The target was an antibiotic biosynthesis monooxygenase from Actinomycetes: MAFIQIIDYRTDCPEEVDRVLTEWINASAGRRTATRTRVCRDRDDPTHYMEILEFDSYDDAVVNSELTMTNATHEAFVPLCTEGPHFINLDVMRDESW

The starting antibody Fv, with heavy (HC) and light (LC) chains each numbered sequentially, was: VH: QVQLQESGPGLVKPSETLSLTCTVSGFSVSVASWHWVRQAPGKGLEWLGVIFADGDTIYNTPFTSRLTISVDTSKNQFSLKLSSVTAADTAVYYCARLPGLGGTHWGQGTLVTVSS VL: EIVLTQSPDFQSVTPKEKVTITCRASQSVKYLLHWYQQKPDQSPKLLIKHAKTLESGIPSRFSGSGSGTDFTLTINSLEAEDAATYYCQQDLDLPWTFGQGTKLEIK

Modelled complex:
């Protein structure tokens, strides 16, 4: 069952957050289990962001969350947030493509 | 259902190596990070170290020269070796999965006494 | 290393009372603070994760609050079975650390 994790956060330093994400993408190549990520900014609040990660399964998301570079990225990311991060963990119950 | 079970000798002589194994059931040892925590009699909890899903380890500072955490995927186990033990290493040792996406689980604990 | 200091060390409590336990971090841990309950001869049991999130199966009389350096565990109507030692734990920065513990005893 496909799985989505949403990382809901606020930051005043989105450029630093972007660098932290870029470093994770580079360090996790060949080991990460995330299949897609999208970083979104709230249209109504420019300090509010959501990162949407996709996984083939909950078990894959667990593996990804417990990699060494993911832990290092989390340690660098949390201080950059003025709010959160808050993690929302979702099973995909319906998936439609057009 | 995930279960963790510590095993190993309950008595270890000073200067020798304390060796414990945690057997994991209901979950693959290779897809998570695993921790060792100890508690000296009448004292609080002390984090010893972690082995991550990718096999990297991080140890608490006082233990960096004495502690080894490893995984045996064929037996679905992870282990702890603590060298050059003294009476100060007498404690209940717990294997654990600490808070994270995959849940939180603790073994029952095993008392290891360091004595001549 | 981030030091977690709990208060009080001991408290004698009466059933049905509201009980609060505090944990103060030597530097900000944001929301990366967890609360455990430990009864004699048992392993620790997670109550609250990420400062405020109640773990599945934990009674709703337990709640957590705080962020940064100051955190509180609250038991809103104490039950006799809540007599135990309580620990806070942070996992923002290595080494991961625990508070020294707060022991609750029934009067």
């Amino acid at each position: 069952m496909a799985f989505i994790q949403i990382i809901d956060y606020r930051t005043d330093c989105p450029e630093e957050v972007d660098r932290v994400l870029t470093e994770w993408i580079n360090a996790s190549a060949g080991r990460r289990t995330a299949t897609r990520t999208r970083v979104c900014r709230d249209r109504d609040d420019p300090t509010h962001y959501m990162e949407i990660l996709e996984f083939d399964s909950y078990d894959d998301a667990v593996v990804n969350s417990e990699l060494t570079m993911t832990n290092a990225t989390h340690e660098a990311f949390v201080p950059l947030c003025t709010e959160g991060p808050h993690f929302i963990n979702l099973d995909v119950m319906r998936d439609e493509s057009w | 259902q995930v279960q963790l079970q510590e095993s190993g000798p309950g008595l270890v002589k000073p200067s020798e190596t304390l060796s414990l194994t945690c057997t994991v059931s209901g979950f693959s040892v290779s897809v998570a990070s695993w921790h060792w925590v100890r508690q000296a009699p009448g004292k609080g909890l002390e984090w010893l170290g972690v082995i991550f899903a990718d096999g990297d380890t991080i140890y608490n500072t006082p233990f960096t020269s004495r502690l080894t955490i490893s995984v045996d995927t064929s037996k679905n186990q992870f282990s702890l070796k603590l060298s050059s033990v003294t009476a100060a290493d007498t404690a209940v040792y717990y294997c654990a999965r600490l808070p994270g996406l995959g849940g939180t689980h603790w073994g029952q604990g095993t008392l290891v006494t360091v004595s001549s | 290393e981030i030091v977690l200091t709990q208060s009080p060390d001991f408290q004698s409590v009466t059933p049905k009372e509201k009980v609060t336990i505090t944990c103060r971090a030597s530097q900000s841990v944001k929301y990366l603070l967890h609360w455990y309950q430990q009864k004699p001869d048992q392993s620790p049991k997670l109550l609250i994760k990420h400062a405020k999130t109640l773990e599945s199966g934990i009674p709703s009389r337990f709640s957590g609050s705080g962020s940064g350096t100051d955190f509180t565990l609250t038991i809103n109507s104490l039950e006799a079975e809540d007599a135990a030692t309580y620990y806070c734990q942070q996992d923002l920065d290595l080494p991961w650390t625990f508070g020294q513990g707060t022991k609750l005893e029934i009067k």

All structures and outcomes here were predicted by a model, and none was measured.

Trial 1 was HC S33Y/LC L32W. HC Ser33 had hydrogen-bonded to target Glu66, and LC Leu32 had rested against target His74 and Val78. Predicted affinity decreased, and no reliable pose emerged. Either aromatic ring may have crowded its site.

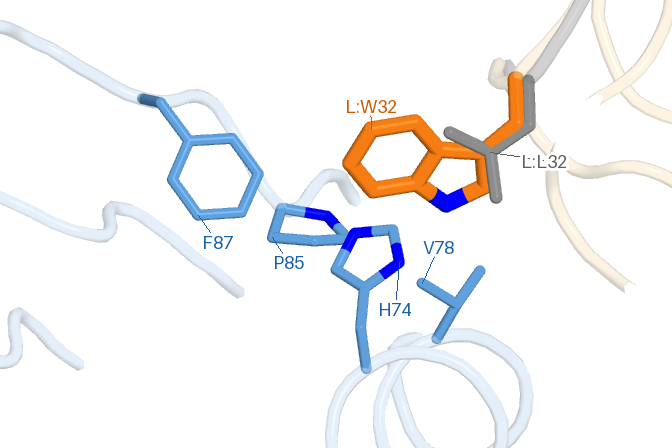
LC L32W on the earlier pose, with the old side chain gray, the new one orange, and target His74, Val78, Pro85 and Phe87 blue. In every panel, a dashed line is a polar contact in that particular model; the text counts only contacts that most of the models share.

Trial 2, HC F52Q/D56N, changed a phenylalanine lying against target Thr68 and Asn71 and an aspartate hydrogen-bonded to Thr68. Predicted binding was weaker than for the start. The pose was uncertain, but glutamine plausibly offered less packing surface than the ring.

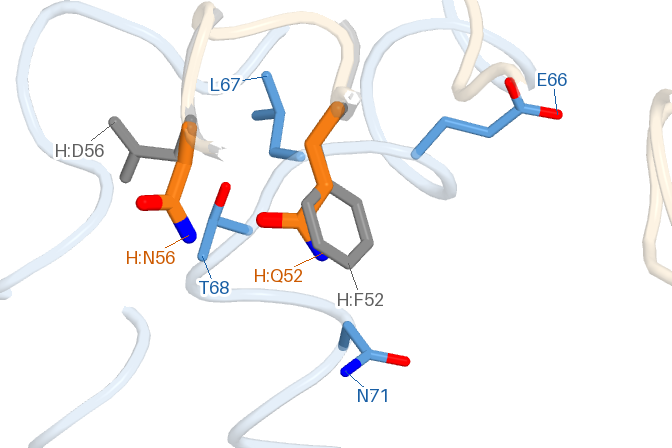
HC F52Q/D56N on the earlier pose, beside target Glu66, Leu67, Thr68 and Asn71.

Trial 3 was HC L101I/LC L94D. HC Leu101 had nestled among target Tyr58, Ala61, Val62, Ser65 and Asn89, while LC Leu94 grazed target Asn71 and Glu75. Computed binding went down, leaving no dependable pose. Isoleucine's earlier branching may have fitted poorly, or Glu75 may have repelled the aspartate.

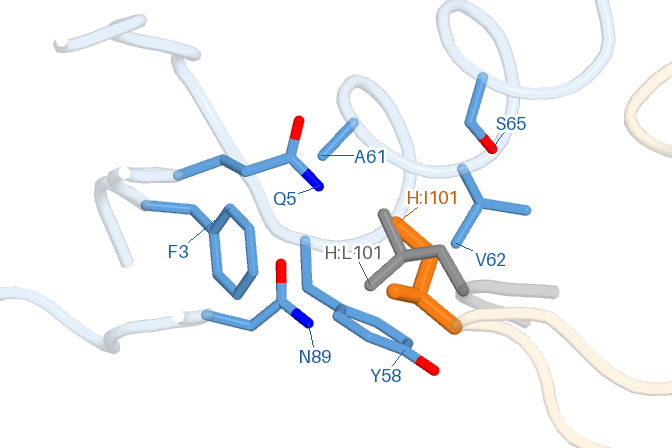
HC L101I among target Tyr58, Ala61, Val62, Ser65 and Asn89.

In trial 4, HC A53H/D56Y joined LC L92Y. HC Ala53 had shared a backbone-to-backbone hydrogen bond with target Glu66; the other two residues touched target Thr68 and Val78, respectively. The variant scored far below the start and could not be placed reliably, perhaps because three larger side chains needed too much room.

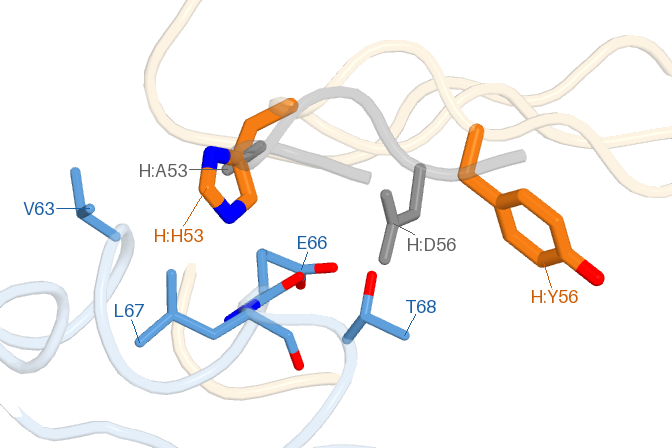
HC A53H/D56Y near target Val63, Glu66, Leu67 and Thr68.

Trial 5 combined HC A32K with LC K30M/L94Y. HC Ala32 and LC Leu94 had only brushed the target, whereas LC Lys30 touched target Val78 and hydrogen-bonded to the Cys81 backbone. Predicted affinity decreased. Without a trustworthy pose, the cause stayed unclear.

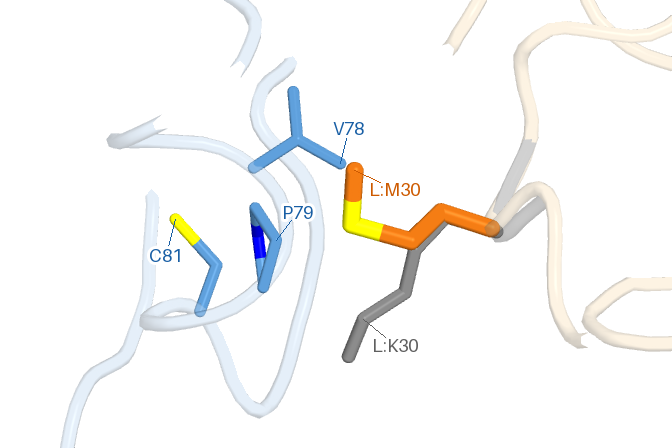
LC K30M on the earlier pose, near target Val78, Pro79 and Cys81.

Trial 6, HC S33K/LC K30Y, changed the serine bonded to target Glu66 and the lysine bonded to target Cys81. Predicted binding was stronger, and this became the running best. HC Lys33 kept the packing and backbone bond with Glu66 but lost the side-chain bond. LC Tyr30 gave up Cys81 and covered target Val78 and Pro79, while LC Tyr31 moved its contact from target Gly84 to Val78. A ring probably suited that nonpolar patch, though neither mutation was tested alone.

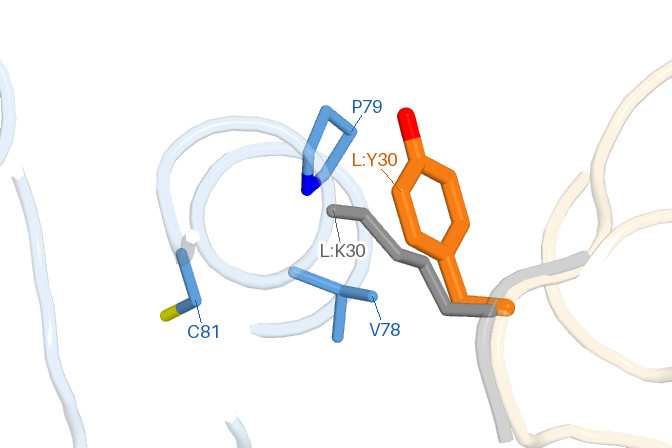
LC K30Y beside target Val78, Pro79 and Cys81.

Trial 7, HC K33G/F52V, replaced the lysine on target Glu66 and the phenylalanine on target Leu67, Thr68 and Asn71. It scored far below the running best. No clear pose formed; the smaller residues may have left this surface poorly covered.

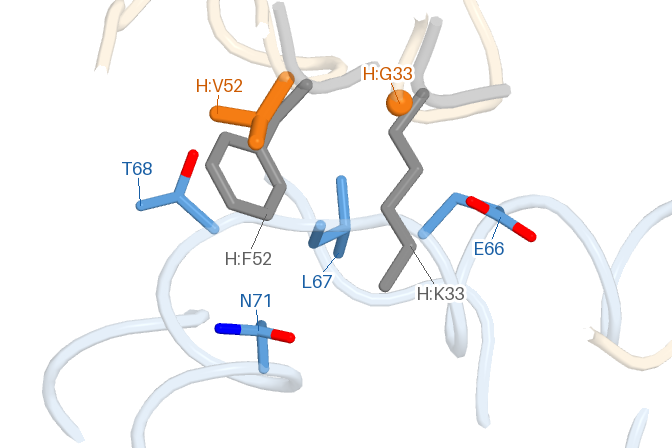
HC K33G/F52V on the earlier pose, with target Glu66, Leu67, Thr68 and Asn71.

Trial 8 was HC V31I/LC D93S. HC Val31 had touched target Val63, and LC Asp93 had sat near target Glu75. Computed binding went up, and both mutations were carried forward. HC Ile31 reached target Asp59 as well as Val63, and LC Ser93 hydrogen-bonded to Glu75. Longer reach and relief of charge repulsion may both have helped, although HC Leu101 lost contact with target Ser65, and LC Tyr31 with target Val78.

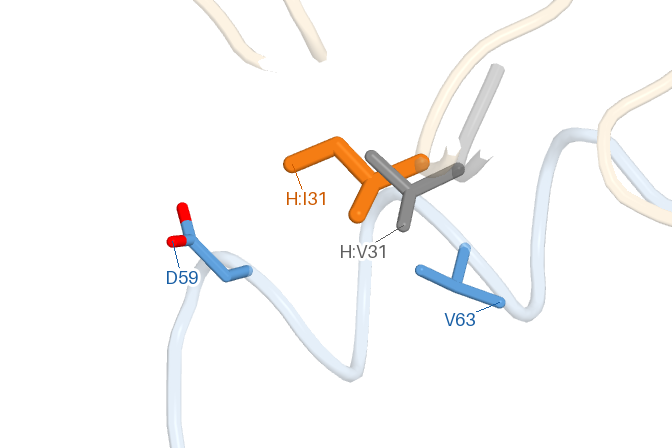
HC V31I beside target Asp59 and Val63.

Trial 9, HC F52T/D56I/R97S, altered two residues on target Thr68 and the arginine salt-bridged to target Glu66. Predicted affinity decreased sharply, with no credible pose. Losing the ring, the charge pair or both was the likely cost.

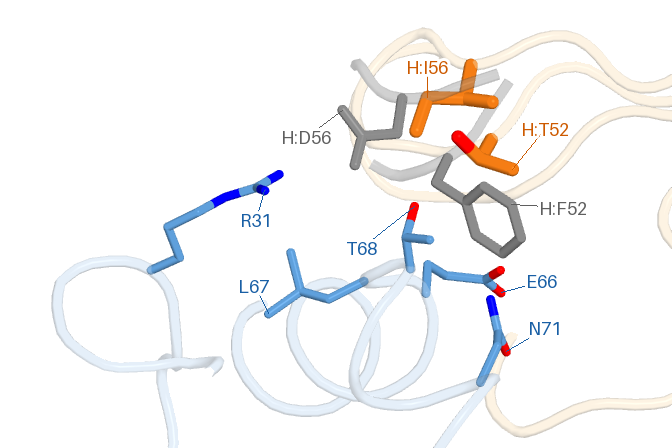
HC F52T/D56I near target Arg31, Glu66, Leu67, Thr68 and Asn71.

Trial 10 was HC K33S/G55E/D56I. The lysine had contacted target Glu66, the glycine had no steady partner, and the aspartate had hydrogen-bonded to target Thr68. Predicted affinity increased greatly, making this the running best. HC Ser33 regained its side-chain bond to Glu66, HC Ile56 lay against Thr68, and HC Glu55 made no lasting contact. LC Leu92 also picked up target Glu75, while HC Phe52 lost target Leu67. The restored bond and nonpolar packing on threonine may each have contributed.

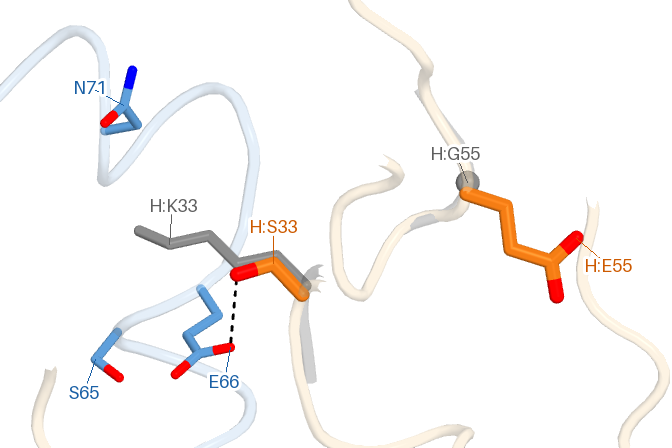
HC K33S/G55E with target Ser65, Glu66 and Asn71.

Trial 11 paired HC I56D with LC Y30K/W96I. The isoleucine had touched target Thr68, the tyrosine had covered target Val78 and Pro79, and the tryptophan had skimmed target Asn71. Predicted binding was far weaker. HC Asp56 still touched Thr68, and LC Lys30 hydrogen-bonded to the target backbone at Val78, Cys81 and Gly84, but LC Ile96 had no steady partner. LC Leu32 lost Val78, and LC Leu92 lost target Glu75. The new bonds apparently could not make up for lost packing.

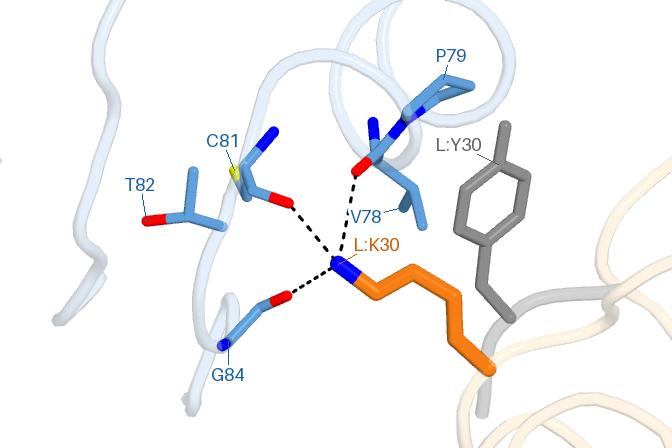
LC Y30K near target Val78, Pro79, Cys81 and Gly84.

Trial 12, HC S33D/LC Y30R, exchanged the serine on target Glu66 and the tyrosine on target Val78 and Pro79. Computed binding went down steeply, and the pose was unresolved. Glu66 probably repelled the aspartate, and arginine may have suited the nonpolar patch poorly.

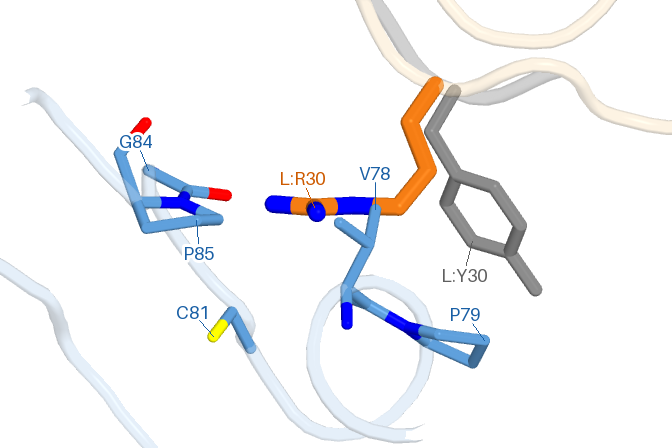
LC Y30R on the earlier pose, near target Val78, Pro79 and Pro85.

Trial 13 was HC I31H/R97W/L101N. These residues had held target Asp59 and Val63, the Glu66 salt bridge, and the pocket around target Tyr58, respectively. The variant scored far below the running best. The pose shifted: HC His31 only grazed target Ala29, HC Trp97 and HC Asn101 had no stable contacts, and HC Asp54 lost its salt bridge to target Arg31. Removing several anchors together likely dislodged the antibody.

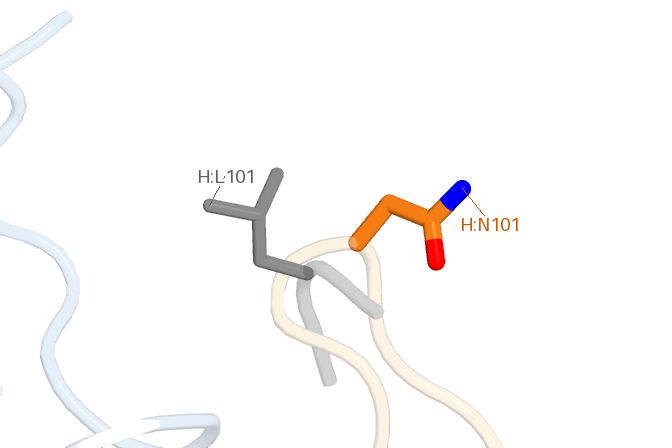
HC L101N, with the previous binder laid onto the new pose.

Trial 14, HC F52L/L101K, changed the ring on target Thr68 and Asn71 and the leucine beside target Tyr58. Predicted affinity decreased greatly, and no convincing pose appeared. Burying a charge in a largely nonpolar pocket may have compounded the loss of the ring.

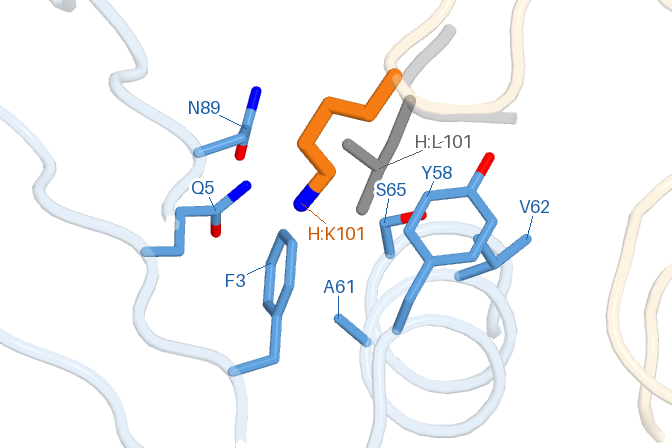
HC L101K on the earlier pose, among target Tyr58, Ala61, Val62 and Asn89.

Trial 15 joined HC I31T/F52S to LC S93T, at residues touching target Asp59 and Val63, Thr68 and Asn71, and Glu75, respectively. Predicted binding was much weaker. The placement was uncertain, but the smaller, polar HC side chains probably sacrificed packing.

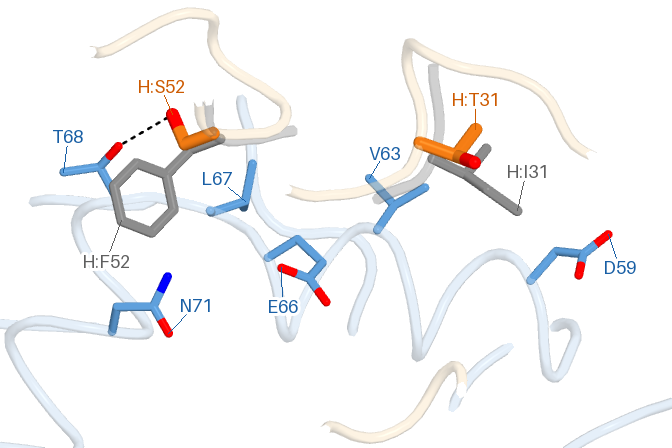
HC I31T/F52S with target Asp59, Val63, Thr68 and Asn71.

Trial 16 was HC A53R with LC Y30R/Y31F. The alanine had sat against target Glu66, both tyrosines had touched target Val78, and LC Tyr31 had hydrogen-bonded to the backbone of target Pro85. Computed binding went far down, without a dependable pose. Long, charged arginines or the missing hydroxyl could have been responsible.

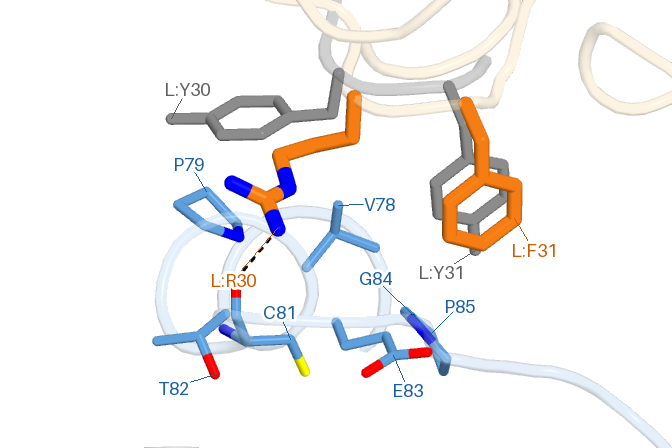
LC Y30R/Y31F near target Val78, Pro79, Gly84 and Pro85.

Trial 17 combined HC I31L/A32Q with LC S93H. The isoleucine had touched target Asp59 and Val63, the alanine had brushed target Val62 and Glu66, and the serine had bonded to target Glu75. Predicted affinity was essentially unchanged, so the running best stayed. HC Leu31 kept only Val63, HC Gln32 remained peripheral, and HC Ser33 lost its backbone bond to Glu66. LC His93 both hydrogen-bonded to Glu75 and leaned against it, so gains and losses may have cancelled.

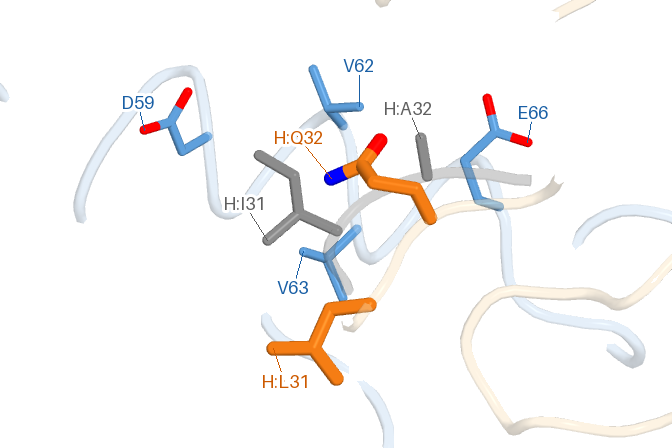
HC I31L/A32Q beside target Asp59, Val62, Val63 and Glu66.

Trial 18, HC S33R/F52T/A53Y, replaced two partners of target Glu66 and the ring on target Thr68 and Asn71. It scored far below the running best. No reliable pose remained, plausibly through crowding around Glu66 and lost aromatic packing.

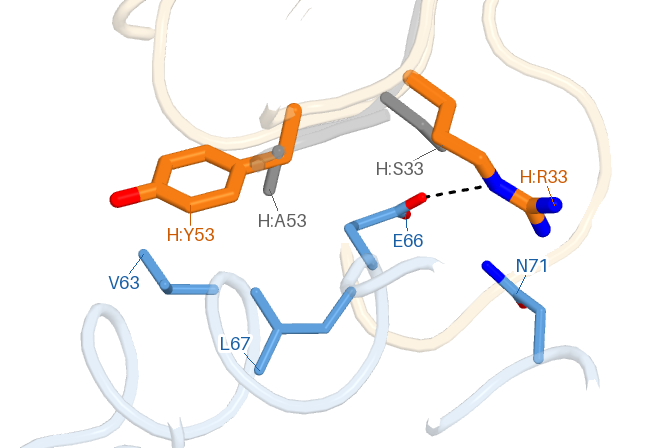
HC S33R/A53Y near target Val63, Glu66, Leu67 and Asn71.

The best design overall came from trial 10. It differed from the start by HC V31I/G55E/D56I and LC K30Y/D93S, and had far stronger predicted binding and a confidently modelled interface.

Its sequence was: VH: QVQLQESGPGLVKPSETLSLTCTVSGFSVSIASWHWVRQAPGKGLEWLGVIFADEITIYNTPFTSRLTISVDTSKNQFSLKLSSVTAADTAVYYCARLPGLGGTHWGQGTLVTVSS VL: EIVLTQSPDFQSVTPKEKVTITCRASQSVYYLLHWYQQKPDQSPKLLIKHAKTLESGIPSRFSGSGSGTDFTLTINSLEAEDAATYYCQQDLSLPWTFGQGTKLEIK

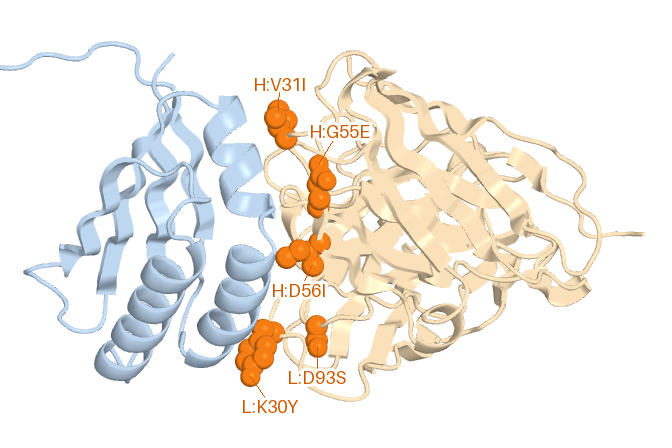
The final complex, with the target pale blue, the binder pale orange, and side chains that differ from the start as orange spheres.

So what did this target want? The predictions favored surrounding target Glu66 with a hydroxyl from HC Ser33, the backbone of small HC Ala53, and the positive charge of HC Arg97, while HC Asp54 paired with target Arg31. Around that polar core they favored nonpolar packing: HC Leu101 beside target Tyr58, HC Ile31 on target Val63, HC Phe52 and Ile56 on target Thr68, and LC Tyr30, Tyr31, Leu32 and Leu92 around target Val78. At LC position 93, they preferred a neutral hydrogen-bond donor facing target Glu75.

They disfavored acids next to those target glutamates, bulk at HC position 53, a positive charge in place of LC Tyr30, and every variant that replaced HC Phe52, Arg97 or Leu101. Because mutations always came in groups, each of these preferences remained an inference.